The starting design is a nanobody modelled against a PepSY domain-containing protein from Methylobacterium.

Target sequence: MTPRETGQIPPTALADGRVGADWMPAAEIRQRLLDTGYTSVTELKPDDGLWDGKGIKNGMEVRFHVDPRTGAMLSERADD

Starting nanobody: QVQLVETGGGSVQAGDSLTLSCAASERLLGIVRIGWYRQVPGKEREPVAALYLFIDKTNYADSVEGRFTISRDNAKNTMYLRMSSLKPEDTAVYYCAAKEITSFSKDYDYWGQGTQVTVSS

The two are predicted to dock like this:
């Protein structure tokens, strides 16, 4: 197999990682995370049409995806 | 384990239309991105189209924009690539791919095995 198959794709050049006009702003997302048990939010950026980020919760680094329109937590994973 | 299966490939003449289907073996929960890629032997696999499900946005490679349309039927757990005004340079193996919302990798999580499209002049 000339090209590698699994995990070997060209960069997602067609992706658009921009904030949408109808997105809840980053500051509001950050505040909601802090209100729900995060002690800090160390990274928050648009990616794949979501708020993608990292924070500290219960003393652990946690990665998350948040729905940019509703503010709902869509996925959360300890990064340790 | 989820498997993606492409169908609808075949041989057609330049100017024809063809619709590819990509079916998942089980219901996919929480998918953030769907894509179609193509590969000519000896070359790298290249992106053709992407659908960002959460923002309902489509992106296309310049070479296919205006001719190809990516879409999804969530009820049938199937995604599609409608190809019109086909050209000989569209000849390739076409792959579908999907990325879960829980994935923090840059890569797609699932890939199909590919379907051949051949466009004769």
């Amino acid at each position: 197999m000339t090209p590698r198959e699994t995990g070997q794709i060209p960069p997602t050049a067609l992706a658009d990682g921009r904030v949408g006009a109808d997105w809840m702003p980053a500051a509001e997302i950050r505040q909601r995370l802090l209100d729900t048990g995060y002690t800090s939010v160390t990274e928050l950026k648009p990616d794949d049409g979501l708020w993608d980020g990292k924070g500290i919760k219960n003393g652990m680094e946690v990665r998350f995806h948040v729905d940019p329109r509703t503010g709902a937590m869509l996925s959360e994973r300890a990064d340790d | 384990q989820v498997q993606l299966v492409e169908t609808g490939g075949g041989s057609v003449q330049a100017g024809d239309s063809l619709t590819l289907s990509c079916a998942a073996s089980e219901r996919l929960l929480g998918i953030v991105r769907i894509g179609w890629y193509r590969q000519v032997p000896g070359k790298e696999r290249e992106p053709v189209a992407a659908l960002y499900l959460f923002i309902d946005k489509t992106n296309y490679a310049d070479s296919v924009e205006g001719r190809f349309t990516i879409s999804r039927d969530n009820a049938k757990n199937t995604m599609y690539l409608r190809m019109s005004s086909l050209k000989p340079e569209d000849t390739a193996v076409y792959y579908c791919a999907a990325k879960e919302i829980t994935s923090f990798s840059k890569d797609y999580d699932y890939w199909g095995q590919g379907t051949q499209v051949t466009v004769s002049s």

All structures and binding effects described here are computed predictions, not laboratory measurements. Numbering is sequential along each chain and follows no antibody scheme.

The binder's Arg33 (CDR1) and Lys99 (CDR3) form salt bridges with target Asp48. CDR2 spans the target's Leu14–Asp16 loop and a hydrophobic patch at Leu50 and Leu74. CDR3 lies along the target strands carrying His65 and Ser75.

## Variant 1

With Ile101→Arg, the predicted affinity for the target falls. In CDR3, Ile101 rests on target Leu50 and Leu74 and makes backbone hydrogen bonds to His65 and Ser75. The arginine variant cannot be placed reliably, plausibly because a long, charged side chain suits this nonpolar patch poorly.

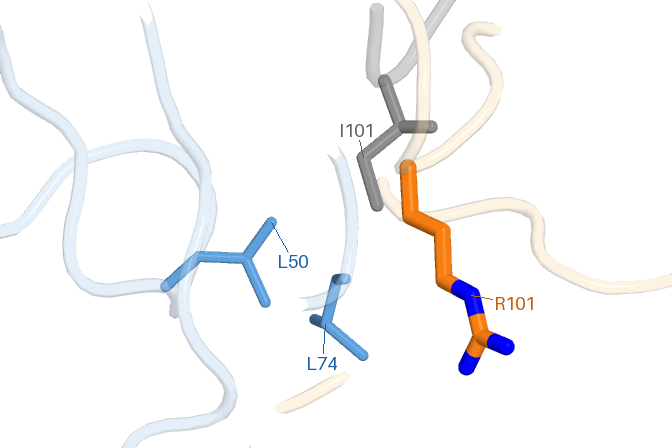
Ile101→Arg, with the old side chain gray, the new one orange, and target Leu50 and Leu74 blue. Here and below, any dashes link polar atoms that lie close in one sampled model; the discussion ignores those that don't recur across predictions.

## Variant 2

Val32→Thr/Phe54→Leu is predicted to be neutral for binding relative to the running best, which remains the starting design. In CDR1, position 32 trades packing against target Asp48 and Leu50 for a hydrogen bond to the Asp48 backbone. In CDR2, Leu54 keeps target Leu50 and Arg69 but no longer reaches Asp67 or Leu74. Gains and losses may cancel.

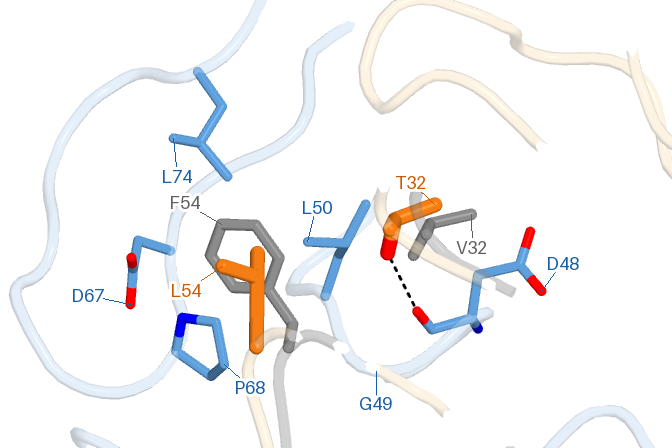
Val32→Thr/Phe54→Leu beside target Asp48, Leu50, Asp67 and Leu74.

## Variant 3

Tyr52→Leu/Phe54→Lys gives a better predicted binder and becomes the running best. In CDR2, Leu52 retains target Asp48 but gives up the tyrosine's contacts with Leu14 and Ala15. Lys54 still lies against target Leu50 and Leu74, and adds a salt bridge to Asp67. A hydrocarbon stem with a charged tip may suit this border of the patch, though neither substitution is tested alone.

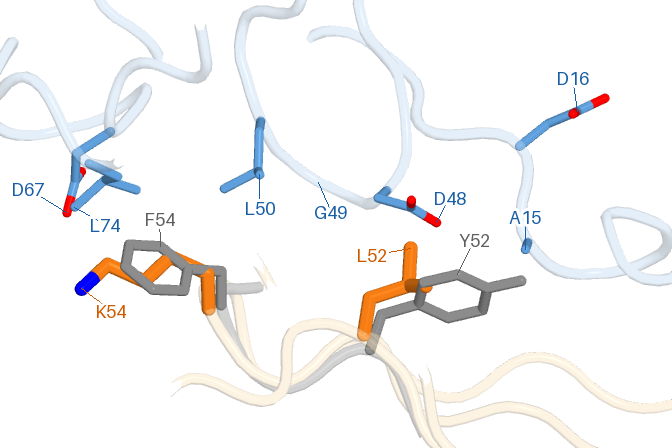
Tyr52→Leu/Phe54→Lys with target Ala15, Asp48, Leu50, Asp67 and Leu74.

## Variant 4

Under Ile55→Leu/Ile101→Thr, the modelled affinity moves downward. In CDR2, position 55 exchanges target Trp23 and Arg69 for Asp16. Thr101 keeps both target leucines but loses the backbone hydrogen bond to Ser75, and binder Lys54 loses its salt bridge. Either substitution could be responsible.

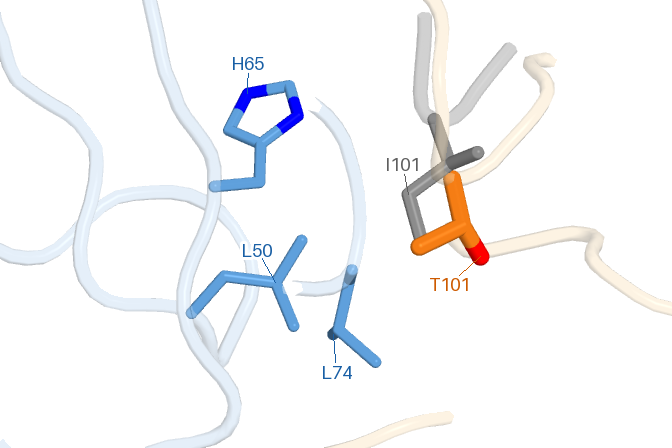
Ile101→Thr against target Leu50, His65 and Leu74.

## Variant 5

With Lys106→Asp/Asp107→Glu, the computed affinity stays about where it was, and the running best stands. In CDR3, Lys106 touches target Thr12 and pairs with Asp47, while binder Asp107 pairs with target Arg4. Neither replacement holds a steady contact, suggesting that these salt bridges contribute little.

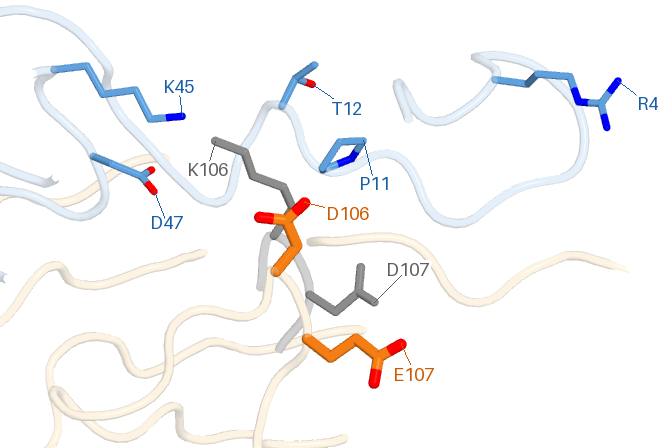
Lys106→Asp/Asp107→Glu near target Arg4, Thr12 and Asp47.

## Variant 6

Arg33→Leu/Phe104→Asp is predicted to be strongly detrimental to binding, and no dependable pose emerges. In the running best, Arg33 pairs with target Asp48, and Phe104 in CDR3 nestles against target Arg63, Phe64, His65 and Arg77. Losing the charge pair, the aromatic packing or both could explain the drop.

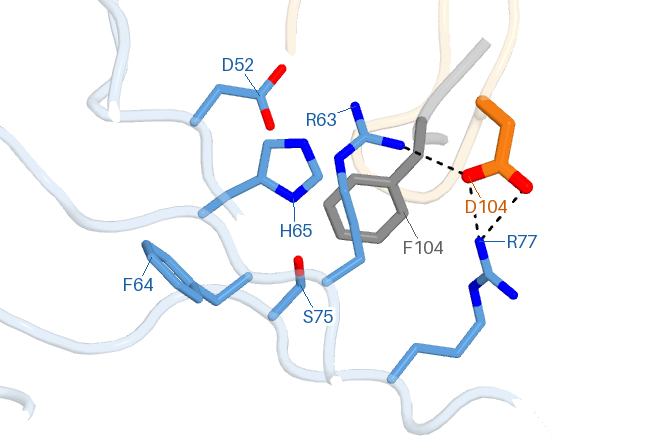
Phe104→Asp among target Arg63, Phe64, His65 and Arg77.

## Variant 7

Lys54→Leu/Thr102→Gly gives a poorer predicted binder than the running best. Leu54 keeps target Leu50 but loses Leu74 and the Asp67 salt bridge. In CDR3, Gly102 gains a backbone hydrogen bond to target Ser75, which threonine only grazes. That apparently cannot offset the losses, which extend to packing by binder Val32, Leu52 and Ile55.

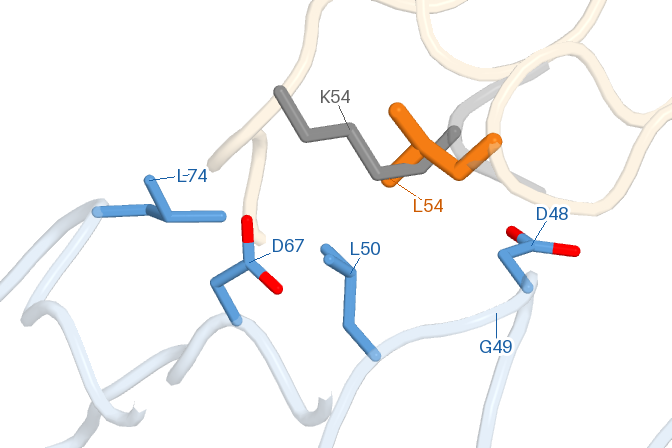
Lys54→Leu beside target Leu50, Asp67 and Leu74.

## Variant 8

Under Val32→Pro/Ile101→Leu, the expected affinity moves sharply downward. Both original residues touch target Leu50, and the variant has no trustworthy pose for comparison. Proline may distort CDR1 next to binder Arg33, or leucine's different branching may unsettle the backbone hydrogen bonds at position 101.

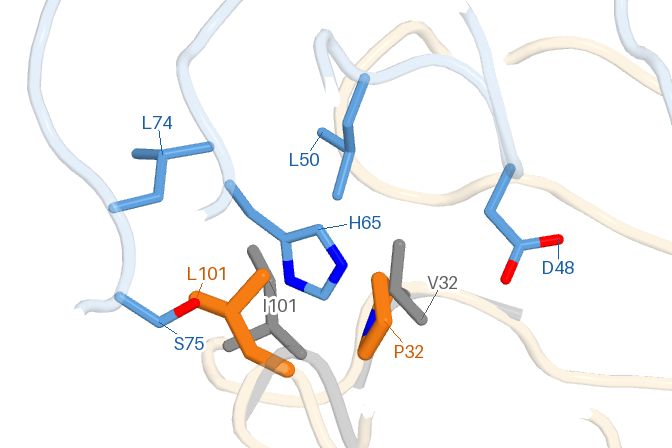
Val32→Pro/Ile101→Leu with target Asp48, Leu50, His65, Leu74 and Ser75.

## Variant 9

With Leu52→Arg/Phe104→Gln, the predicted affinity falls steeply, and the binder's placement becomes uncertain. Leu52 sits against target Asp48, where arginine offers a complementary charge but may be too long. Glutamine removes the ring that lies against target Arg63 through His65 and Arg77. The two effects cannot be separated.

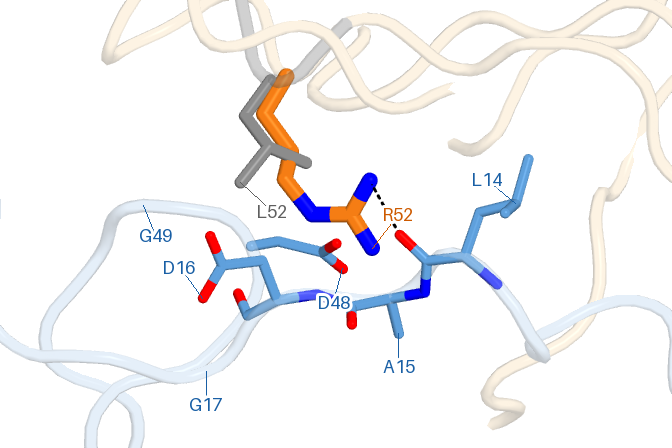
Leu52→Arg near target Leu14, Asp16 and Asp48.

## Variant 10

Lys54→Val/Asp107→Glu is predicted to benefit binding, and both substitutions enter the running best. Val54 keeps target Leu50 and Leu74 without the Asp67 salt bridge, and binder Ile55 gains target Pro68. Glu107 loses the pairing with target Arg4. Since Glu107 also appears in neutral variant 5, the compact valine is the likelier contributor, although it is not isolated.

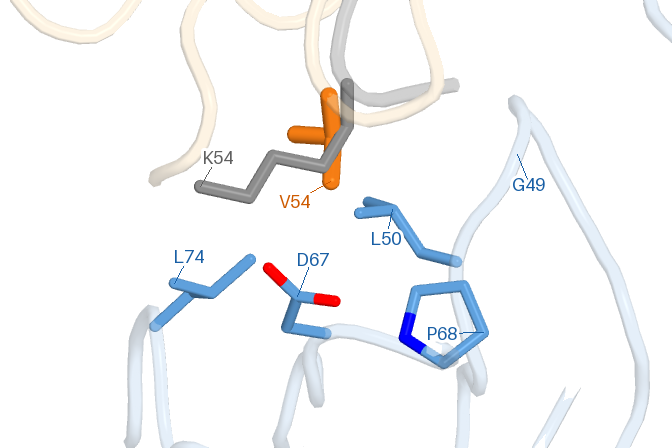
Lys54→Val with target Leu50, Asp67, Pro68 and Leu74.

## Variant 11

Val32→Ala gives a binder predicted to be on par with the running best, and is not retained. Valine packs against target Leu50, whereas alanine only brushes Leu50 and Asp48. Bulk here seems dispensable.

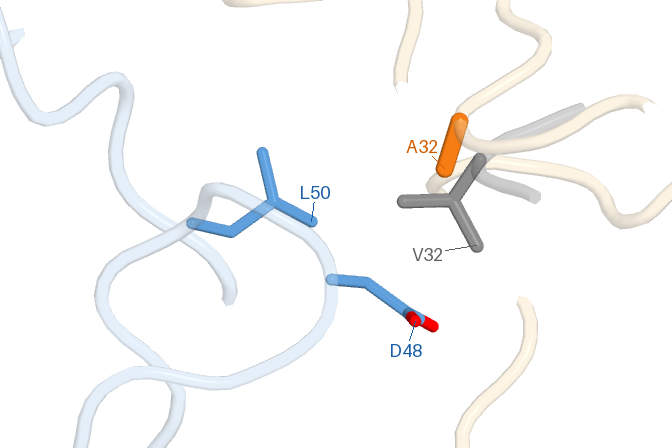
Val32→Ala beside target Asp48 and Leu50.

## Variant 12

Under Tyr108→Ile, the modelled affinity moves upward, making this the running best. Neither side chain at this CDR3 position holds a steady target contact, and binder Ile101 loses its packing against target Leu50. The contacts do not explain the gain.

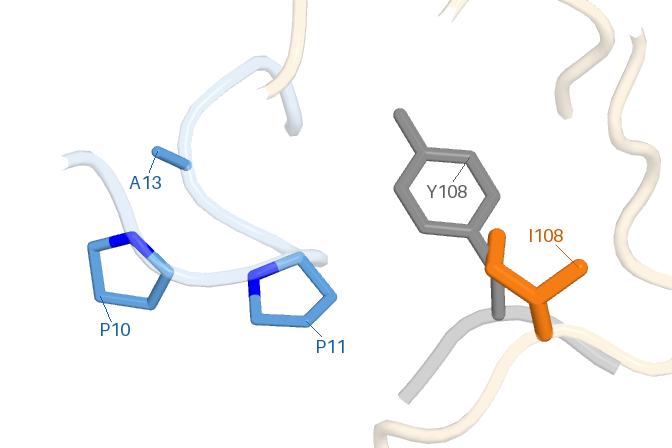
Tyr108→Ile with target Pro10, Pro11 and Ala13.

## Variant 13

With Glu100→Lys, the predicted affinity is essentially unchanged, and Glu100 stays. Neither residue at this CDR3 position steadily engages the target, which may be why reversing the charge is tolerated.

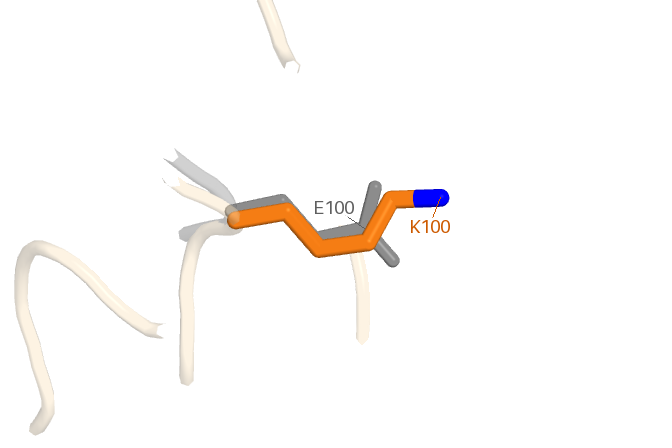
Glu100→Lys, with no target residue near enough to draw.

## Variant 14

Ser103→Phe/Phe104→Glu is expected to be detrimental to binding relative to the running best. In CDR3, Ser103 only skims target His65, but Phe103 takes over the surface that Phe104 occupied, while Glu104 pairs with target Arg77. The pose shifts, and binder Ile101 loses its hydrogen bond to target His65 and its packing against Leu74. Moving the ring by one position may pull CDR3 out of alignment.

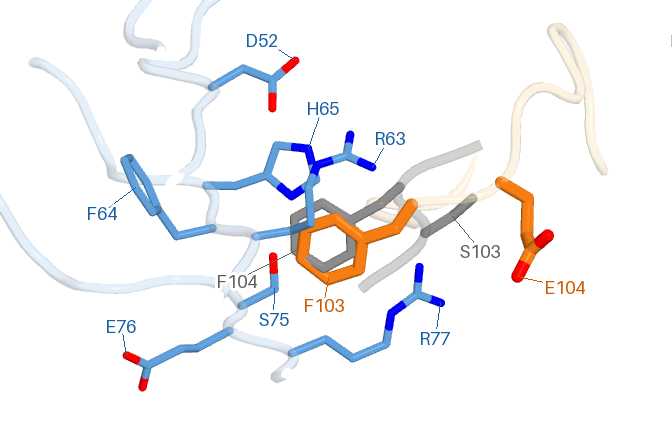
Ser103→Phe/Phe104→Glu against target Arg63, Phe64, His65 and Arg77.

## Variant 15

Leu52→Asp gives a far poorer predicted binder than the running best. Leucine lies against target Asp16 and Asp48, whereas aspartate brings its own negative charge close to Asp48. Binder Ala50, Lys57 and Asn59 also lose contacts with the target's Leu14–Asp16 loop. Charge repulsion is the probable cause.

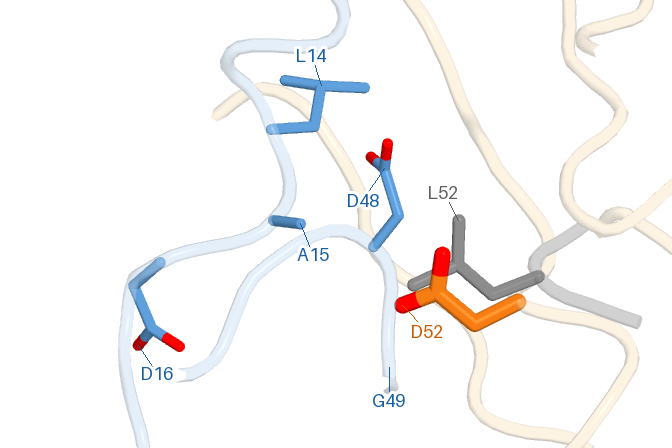
Leu52→Asp near target Leu14, Asp16 and Asp48.

## Variant 16

Under Asn59→Phe/Lys106→Tyr, the computed affinity moves downward. In CDR2, Phe59 touches target Leu14 and Asp16 but cannot make asparagine's hydrogen bond to the Leu14 backbone. Position 106 trades a faint contact with target Thr12 for packing against Gln8. The missing hydrogen bond is a plausible cause, though Tyr106 may contribute.

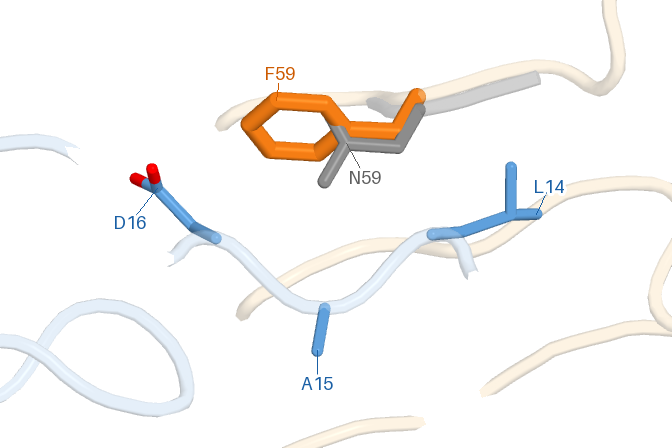
Asn59→Phe beside target Leu14, Ala15 and Asp16.

## Overall best design

Variant 12 is the overall best. It carries Tyr52→Leu/Phe54→Val/Asp107→Glu/Tyr108→Ile and is predicted to bind far better than the starting design, with a confidently modelled interface.

Final nanobody: QVQLVETGGGSVQAGDSLTLSCAASERLLGIVRIGWYRQVPGKEREPVAALLLVIDKTNYADSVEGRFTISRDNAKNTMYLRMSSLKPEDTAVYYCAAKEITSFSKEIDYWGQGTQVTVSS

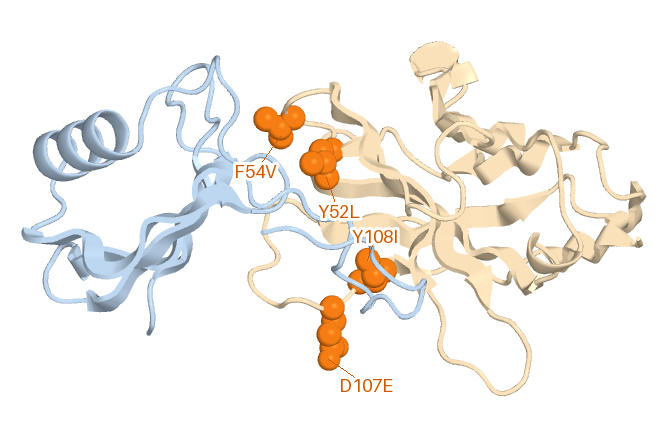
The final complex, with the target pale blue, the binder pale orange, and side chains that differ from the start as orange spheres.

## What the predictions favor

In CDR3, the predictions favor isoleucine at 101, against target Leu74 with backbone hydrogen bonds to His65 and Ser75, and phenylalanine at 104, against target Arg63, Phe64, His65 and Arg77. Every variant altering either fares worse, although only Ile101→Arg is tested alone.

Around target Asp48, the favored designs keep positive partners in binder Arg33 and Lys99, with uncharged leucine at 52. Compact, nonpolar Val54 covers target Leu50 and Leu74, binder Ile55 meets target Pro68 and Arg69, and binder Asn59 hydrogen bonds to the target's Leu14 backbone. Isoleucine at 108 is favored for no evident structural reason.

Binder position 32 tolerates alanine or threonine, position 100 tolerates a charge reversal, and the salt bridges from 54, 106 and 107 appear optional. The predictions argue against a negative charge at 52 or arginine at 101. Less directly, from paired substitutions, they also disfavor proline at 32, phenylalanine at 59, and removing or relocating the ring at 104.